Client: The target is thioredoxin from Neoptera: MPHLIQDSNDLKNQLKEAGAKLVVIDFFATWCGPCKIIAPRLEELAKEYEGRVVVLKVDVDECEDIAMEYNISSMPTFVFIKGSQQIYSFAGANPEKLADYVEKNA

The starting nanobody is: QVQLVESGGGLVQPGGSLRLSCAASGFTFSRRRMTWVRQAPGKGPEWIAVITASGITFRTDSTKGRFTISRDNAKNTLYLQMTSLKPEDTALYYCAKLGEKGGEIDYRGPGTQVTVSS

This is the structural model for those sequences.
Amino acid sequence: MPHLIQDSNDLKNQLKEAGAKLVVIDFFATWCGPCKIIAPRLEELAKEYEGRVVVLKVDVDECEDIAMEYNISSMPTFVFIKGSQQIYSFAGANPEKLADYVEKNA
Amino acid sequence: QVQLVESGGGLVQPGGSLRLSCAASGFTFSRRRMTWVRQAPGKGPEWIAVITASGITFRTDSTKGRFTISRDNAKNTLYLQMTSLKPEDTALYYCAKLGEKGGEIDYRGPGTQVTVSS
Repeated sequence: MPHLIQDSNDLKNQLKEAGAKLVVIDFFATWCGPCKIIAPRLEELAKEYEGRVVVLKVDVDECEDIAMEYNISSMPTFVFIKGSQQIYSFAGANPEKLADYVEKNA
Repeated sequence: QVQLVESGGGLVQPGGSLRLSCAASGFTFSRRRMTWVRQAPGKGPEWIAVITASGITFRTDSTKGRFTISRDNAKNTLYLQMTSLKPEDTALYYCAKLGEKGGEIDYRGPGTQVTVSS
């Protein structure tokens, strides 16, 4: 299940607990149509890779500080982290690209 | 009384640019989040971007960076700079005042028409 990040401390804890696992962060807004369209695909991937991939969601309107830290301005944006290092990011509701990068880096 | 009045729309050729303005009154503009929304005939509203009171912006990727929201708190004015316009950008564009929470519109303006056609 994707985990909705509550604040910066929650994000830090989730990244620490992920260890060496791939972390995918979905930066979204509730008003963002494309964000709503891709959400079901992200949930499918979270279920498929349960235990291997950590899926997090950040509402940019609720967590402005996190969005600024990651330089997020376009939604949706997916950020991929492994070993505490950002390894990739892309903007846009591209379900095939999302799935390919999850598979490649899990 | 809250008022939002949009201007700057019109007929423009593909590839052109327009700057939309939204004059605000009747509330403390500098303390409110604002948005631009468009609605094409037969389609639902599409939120383009949100700007916070402090000037931080969030936008939908669907416009691929061609549209920039900004504000001038001294003039109580919200802007949408549109570039590289395409026929699919044809719509009624309106600005809206957002509530303190989430994605709820408190008040919207009547809108300004943008038509992109050769």

Consultant: However plausible they seem, the structures and binding effects here are all predictions, not measurements.

Client: Numbering sequentially along each chain, what does tryptophan in place of Val50, in the binder's CDR2, do?

Consultant: It is predicted to impair binding severely. Valine rests against the target's Trp31, whereas with tryptophan no reliable bound arrangement emerges. The large ring probably cannot fit there. The starting design remains the template, the best so far, on which the next substitution is made.

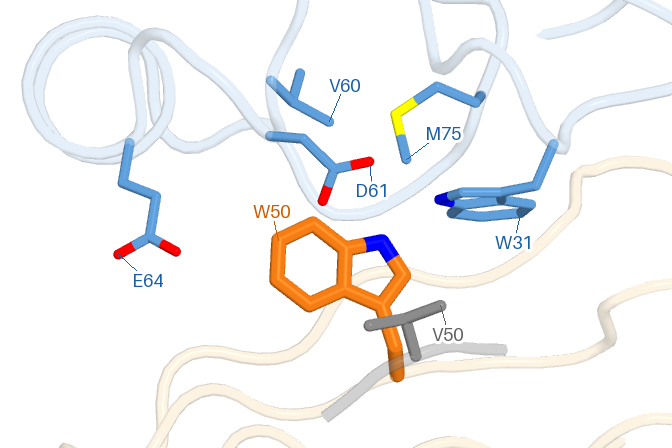
Tryptophan (orange) in place of Val50 (gray), with target residues in blue, including Trp31, Val60 and Met75. Here and below, any dashes link polar atoms that lie close in one sampled model; only those that persist from model to model count as bonds in the text.

Client: What about methionine in place of Ile56, also in CDR2?

Consultant: The modelled interface improves, and this becomes the template. Isoleucine touches the target's helical residues Glu64 and Met68. Methionine keeps both and adds Ala67, perhaps because its longer, flexible chain follows the helix more closely. Elsewhere, binder Trp47 gains contacts with target Cys32 and Met75, while binder Arg59 and Asp61 let go of target Ser74.

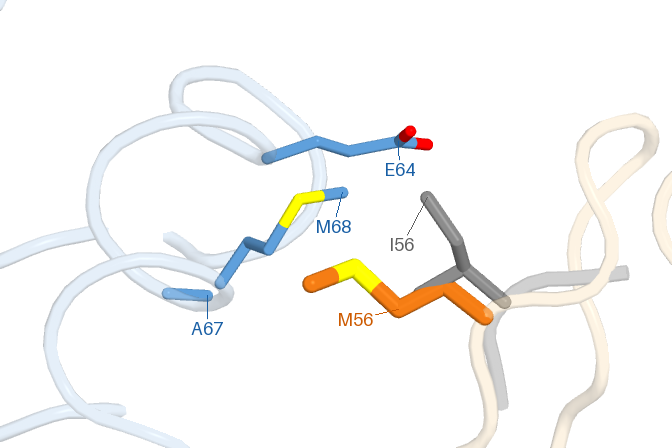
Methionine in place of Ile56, with target Glu64, Ala67 and Met68.

Client: And tyrosine in place of Leu98, in CDR3?

Consultant: The modelled interface deteriorates sharply. Leucine only grazes target Trp31, and tyrosine lies against it, but binder Met56 loses target Ala67. The bulkier ring may gain its contact by nudging the rest of the binder out of position.

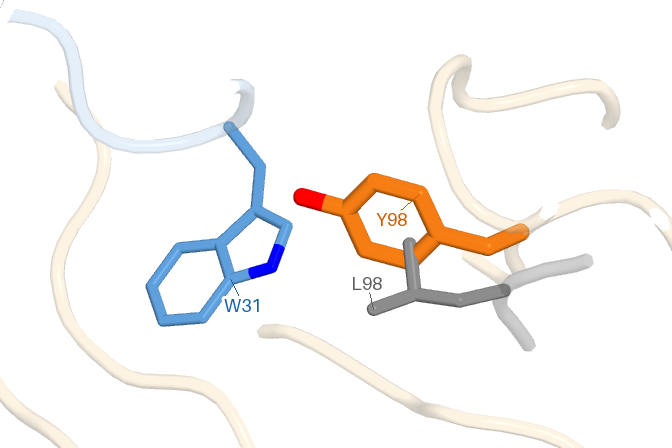
Tyrosine in place of Leu98, with target Trp31.

Client: How does threonine in place of Met56 fare?

Consultant: It is predicted to impair binding, so methionine stays. Threonine still touches target Glu64 and adds a hydrogen bond to it, but no longer reaches Ala67 or Met68. Taken with isoleucine, this suggests that nonpolar reach along the helix matters more than a polar bond.

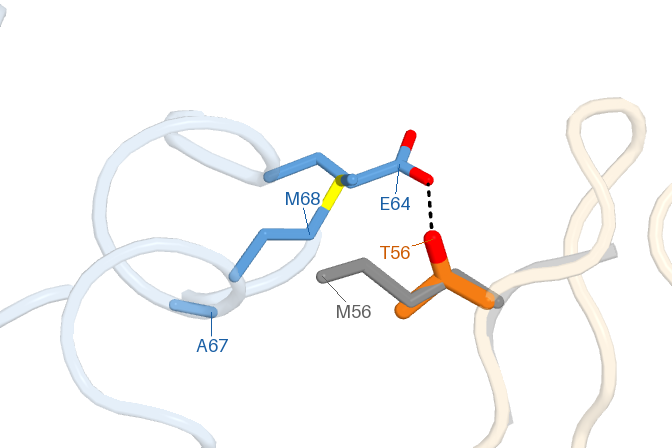
Threonine in place of Met56, with target Glu64, Ala67 and Met68.

Client: The next round puts serine in place of Arg59, in CDR2. What follows?

Consultant: A large deterioration of the modelled interface. Both residues make backbone hydrogen bonds with target Ser73 and Met75. Serine adds a bond to the Ser73 backbone, and binder Lys64 meets target Ser74. However, the binder's Asp61 loses its backbone bond to target Met75, which may outweigh those gains.

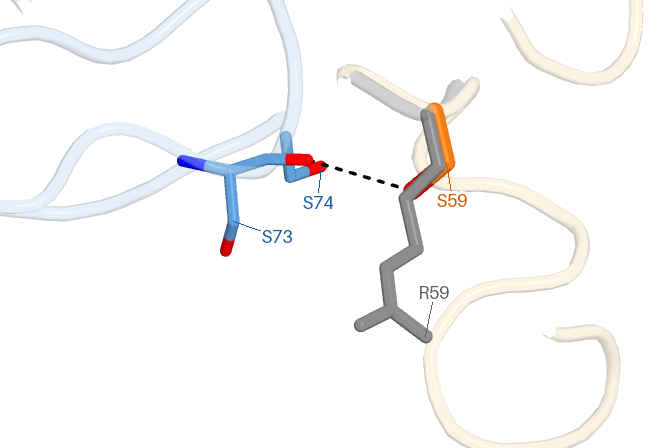
Serine in place of Arg59, with target Ser73 and Ser74.

Client: What happens with leucine in place of Phe58, next door?

Consultant: That substitution is predicted to impair binding. Phenylalanine sits among the target's nonpolar Trp31, Val60, Ala67 and Met75, and leucine trades Ala67 for Ile72. Binder Met56 also loses Ala67, and binder Trp47 loses target Cys32 and Met75. The broad aromatic ring seems to fill this patch better and help seat its neighbours.

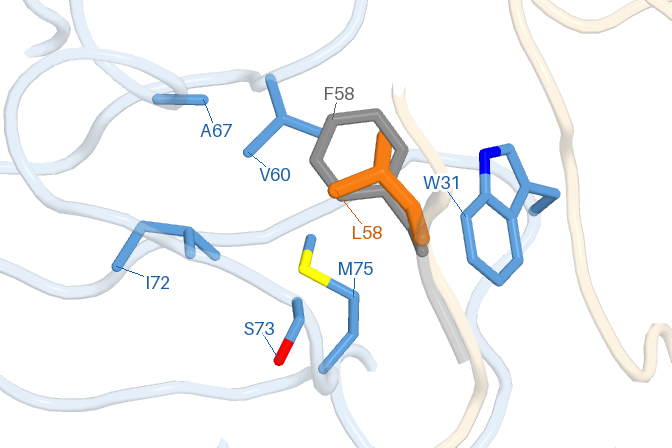
Leucine in place of Phe58, with target residues including Trp31, Val60, Ile72 and Met75.

Client: And arginine in place of Thr52, in CDR2?

Consultant: The modelled interface deteriorates. Threonine hardly reaches target Glu64, while arginine lies against it and forms salt bridges with both it and target Asp61. Binder Ser54 also gains a hydrogen bond to Glu64. These gains do not explain the result, though stripping water from a long charged side chain and holding it still can be costly.

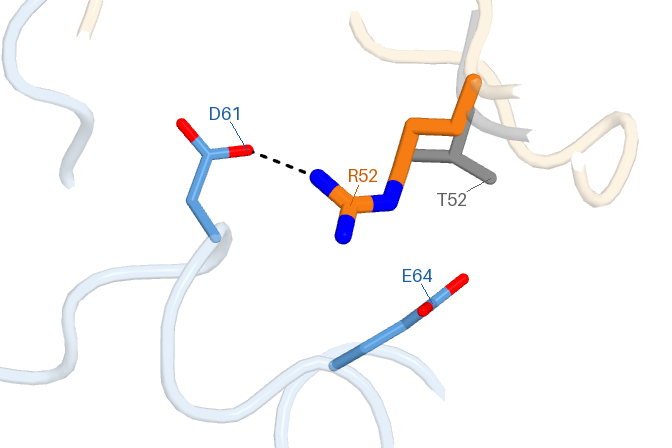
Arginine in place of Thr52, with target Asp61 and Glu64.

Client: What does leucine in place of Gly102 do in CDR3?

Consultant: It is predicted to impair binding greatly. Glycine skims target Thr30, Trp31 and Asp61, whereas leucine presses on that aspartate. The binder's own Asp61 regains its hydrogen bond to target Ser74, but binder Trp47 loses target Cys32 and Met75. A greasy group is a poor partner for a carboxylate, and the loop may also need glycine's flexibility.

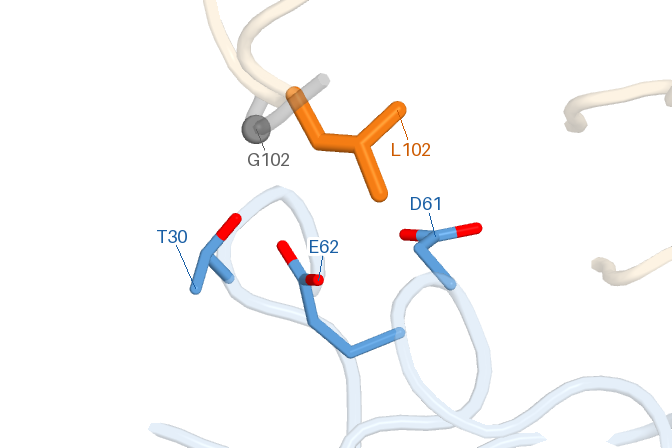
Leucine in place of Gly102, with target Thr30, Asp61 and Glu62.

Client: In CDR1, what about isoleucine in place of Arg33?

Consultant: Here the modelled interface deteriorates badly. Arginine forms a salt bridge with target Asp61, which the shorter, uncharged isoleucine scarcely reaches. Binder Trp47 also parts from target Met75. Losing the charge pair is the likeliest cause.

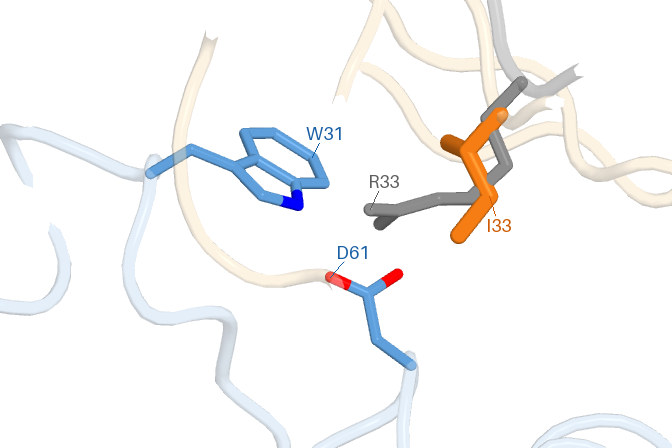
Isoleucine in place of Arg33, with target Trp31 and Asp61.

Client: How about tyrosine in place of Thr57, in CDR2?

Consultant: The prediction is impaired binding. Threonine only brushes target Ile72 and Ser73. Tyrosine settles against Ser73, and binder Asp61 bonds to target Ser74, but binder Trp47 comes away from target Cys32 and Met75. Contact with the serines may be poor compensation for that nonpolar packing.

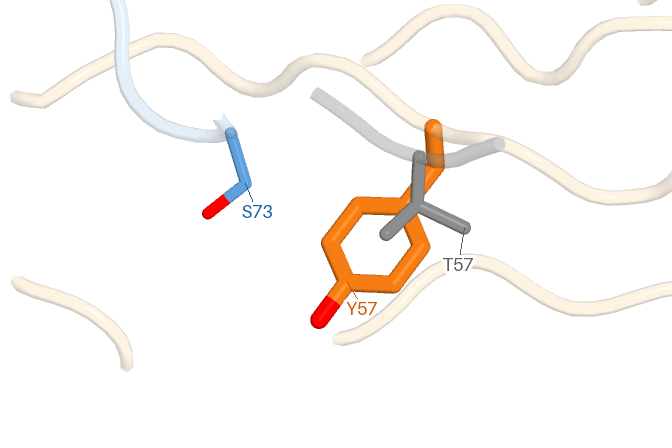
Tyrosine in place of Thr57, with target Ser73.

Client: What comes of tyrosine in place of Gly103, in CDR3?

Consultant: The modelled interface deteriorates steeply. Glycine's backbone hydrogen bond to target Thr30 gives way to tyrosine's contacts with target Trp31 and Asp61, including a hydrogen bond to the latter. Again binder Asp61 gains target Ser74 while binder Trp47 loses target Cys32 and Met75. Having no side chain probably lets this loop approach Thr30 closely.

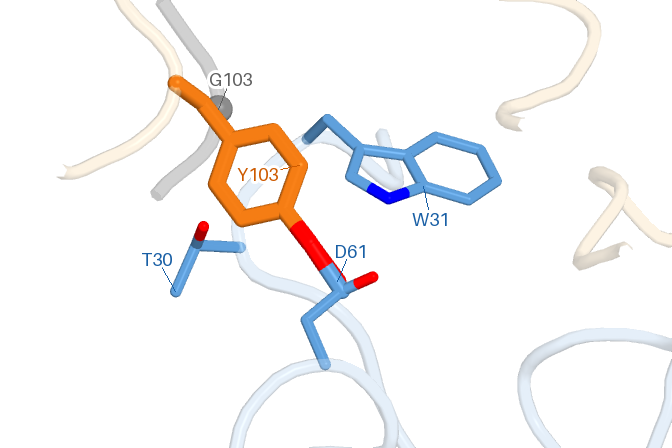
Tyrosine in place of Gly103, with target Thr30, Trp31 and Asp61.

Client: And the round with valine in place of Thr57?

Consultant: Valine is predicted to impair binding. Like threonine, it makes only glancing contact with target Ile72 and Ser73, and binder Asp61 gains a hydrogen bond to target Ser74. The contacts leave the loss unexplained. Since valine has nearly the same shape and tyrosine also falls short, threonine's hydroxyl may be well placed for the loop or surrounding water.

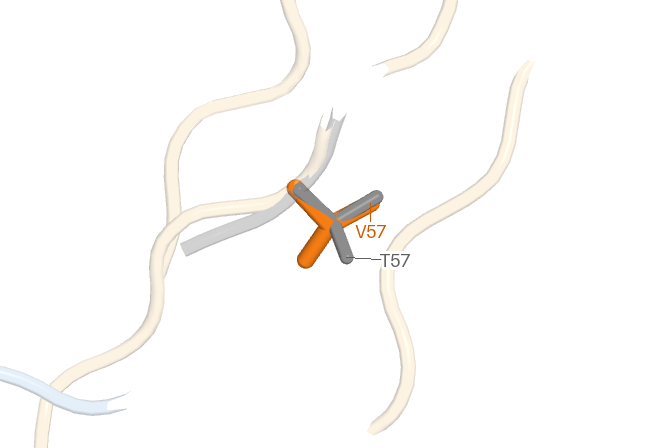
Valine in place of Thr57, with no target residue near enough to be drawn.

Client: What is the effect of phenylalanine in place of Arg59?

Consultant: Severely impaired binding is predicted. The backbone bonds from this position to target Ser73 and Met75 persist, but binder Asp61 loses its own to Met75, just as with serine. Two very different replacements sharing that loss suggests that arginine helps hold this stretch of backbone in position.

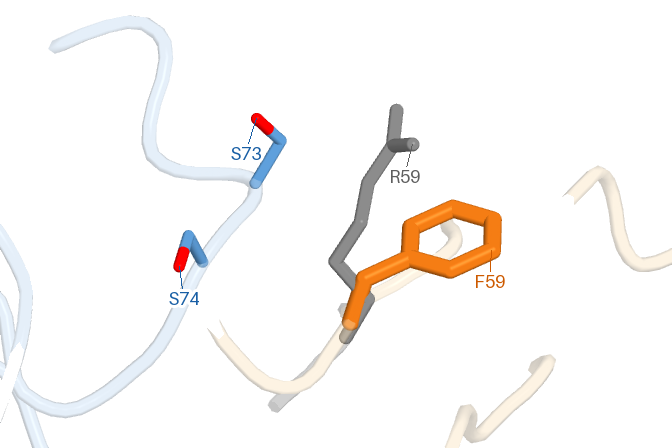
Phenylalanine in place of Arg59, with target Ser73 and Ser74.

Client: How does glycine in place of Arg33 turn out?

Consultant: The modelled interface deteriorates greatly. The salt bridge to target Asp61 disappears, and glycine makes no lasting contact. New hydrogen bonds, from binder Ser54 to target Glu64 and from the binder's Gly102 backbone to target Thr30, do not make up for it. As with isoleucine, the missing positive charge seems decisive.

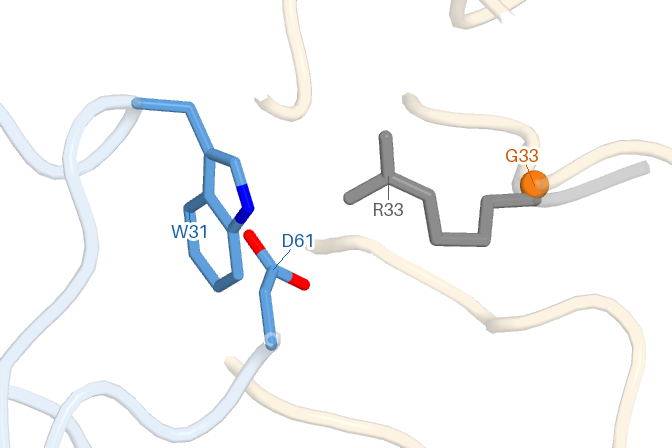
Glycine in place of Arg33, with target Trp31 and Asp61.

Client: What about arginine in place of Phe58?

Consultant: It is predicted to impair binding drastically. Phenylalanine nestles among target Trp31, Val60, Ala67 and Met75, but the arginine variant cannot be placed on the target with any certainty. Burying a charge in that nonpolar patch is probably much more costly than using the smaller leucine.

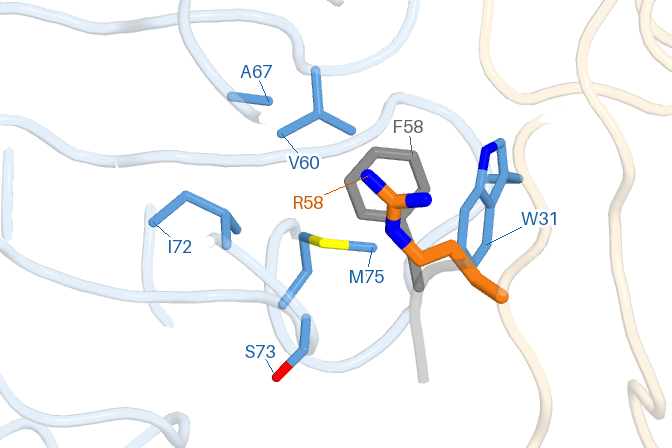
Arginine in place of Phe58, with target residues including Trp31, Val60, Ala67 and Met75.

Client: And serine in place of Gly99, in CDR3?

Consultant: This is predicted to improve binding, and Ser99 joins Met56 in the template. Neither glycine nor serine keeps in touch with the target. However, binder Arg33 now also lies snugly against target Asp61, and binder Ser54 hydrogen bonds to target Glu64. The benefit looks indirect, possibly coming from a steadier CDR3.

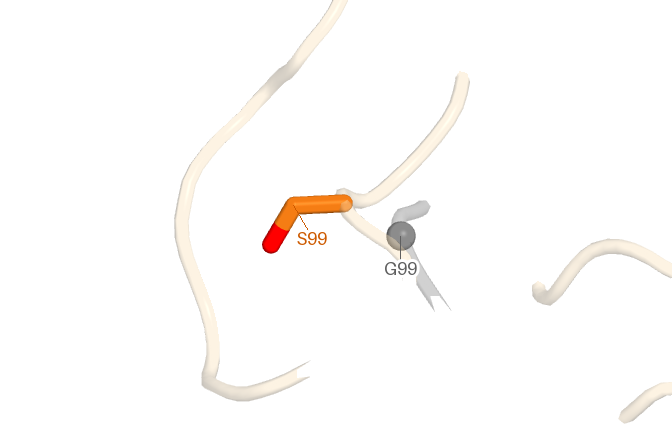
Serine in place of Gly99, with no target residue near enough to be drawn.

Client: What does leucine in place of Thr52 do?

Consultant: The modelled interface improves, so leucine enters the template. By now threonine rests against target Glu64, and leucine does likewise, while binder Phe58 gains contact with target Ser73. Leucine may cover the glutamate's nonpolar stem better, without arginine's length and charge, though arginine was compared on an earlier template.

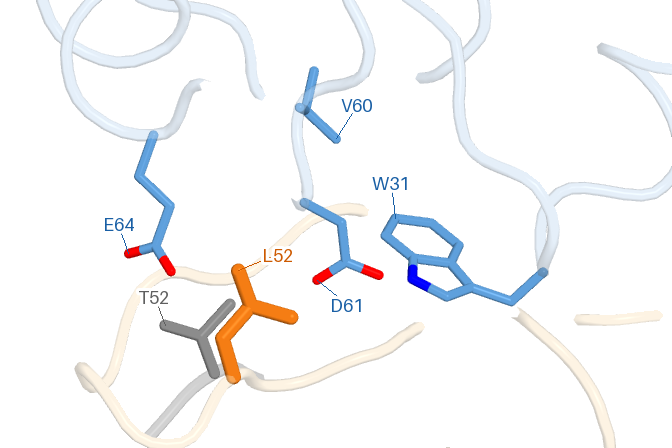
Leucine in place of Thr52, with target Trp31, Val60, Asp61 and Glu64.

Client: Which design ranks highest overall?

Consultant: The one with Leu52, Met56 and Ser99, which is predicted to bind far better than the start: QVQLVESGGGLVQPGGSLRLSCAASGFTFSRRRMTWVRQAPGKGPEWIAVILASGMTFRTDSTKGRFTISRDNAKNTLYLQMTSLKPEDTALYYCAKLSEKGGEIDYRGPGTQVTVSS

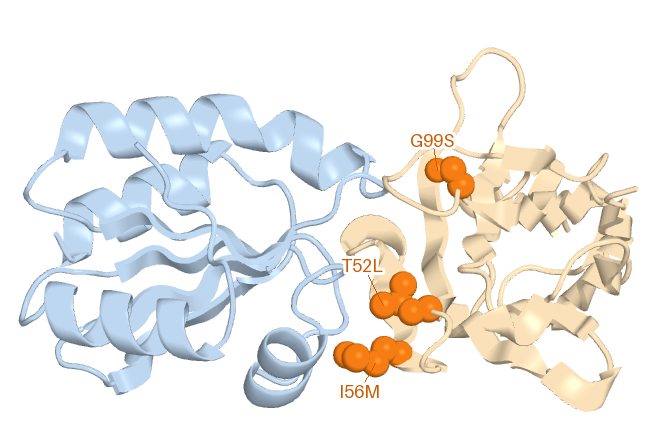
The final complex, with the target pale blue, the binder pale orange and side chains that differ from the start as orange spheres.

Client: So what does this target want from a binder?

Consultant: The predictions favor a nonpolar centre over target Trp31 and Met75, made of the binder's aromatic Phe58, framework Trp47 and small Val50, with Leu98 alongside. Toward the target helix bearing Glu64 and Met68, they prefer methionine at binder position 56 and leucine at 52, with Ser54 supplying a hydrogen bond.

Around that centre, they favor binder Arg33 paired with target Asp61, and backbone bonds from binder Arg59 and Asp61 to the target loop carrying Ser73 and Met75. The binder also does best with threonine at 57, serine at 99 and glycines at 102 and 103.

They argue against bulk at binder positions 50, 98, 102 and 103, arginine at 52 or 58, and replacing Arg33 or Arg59. Added contacts alone are a poor guide, since several variants gain them while the modelled interface as a whole deteriorates.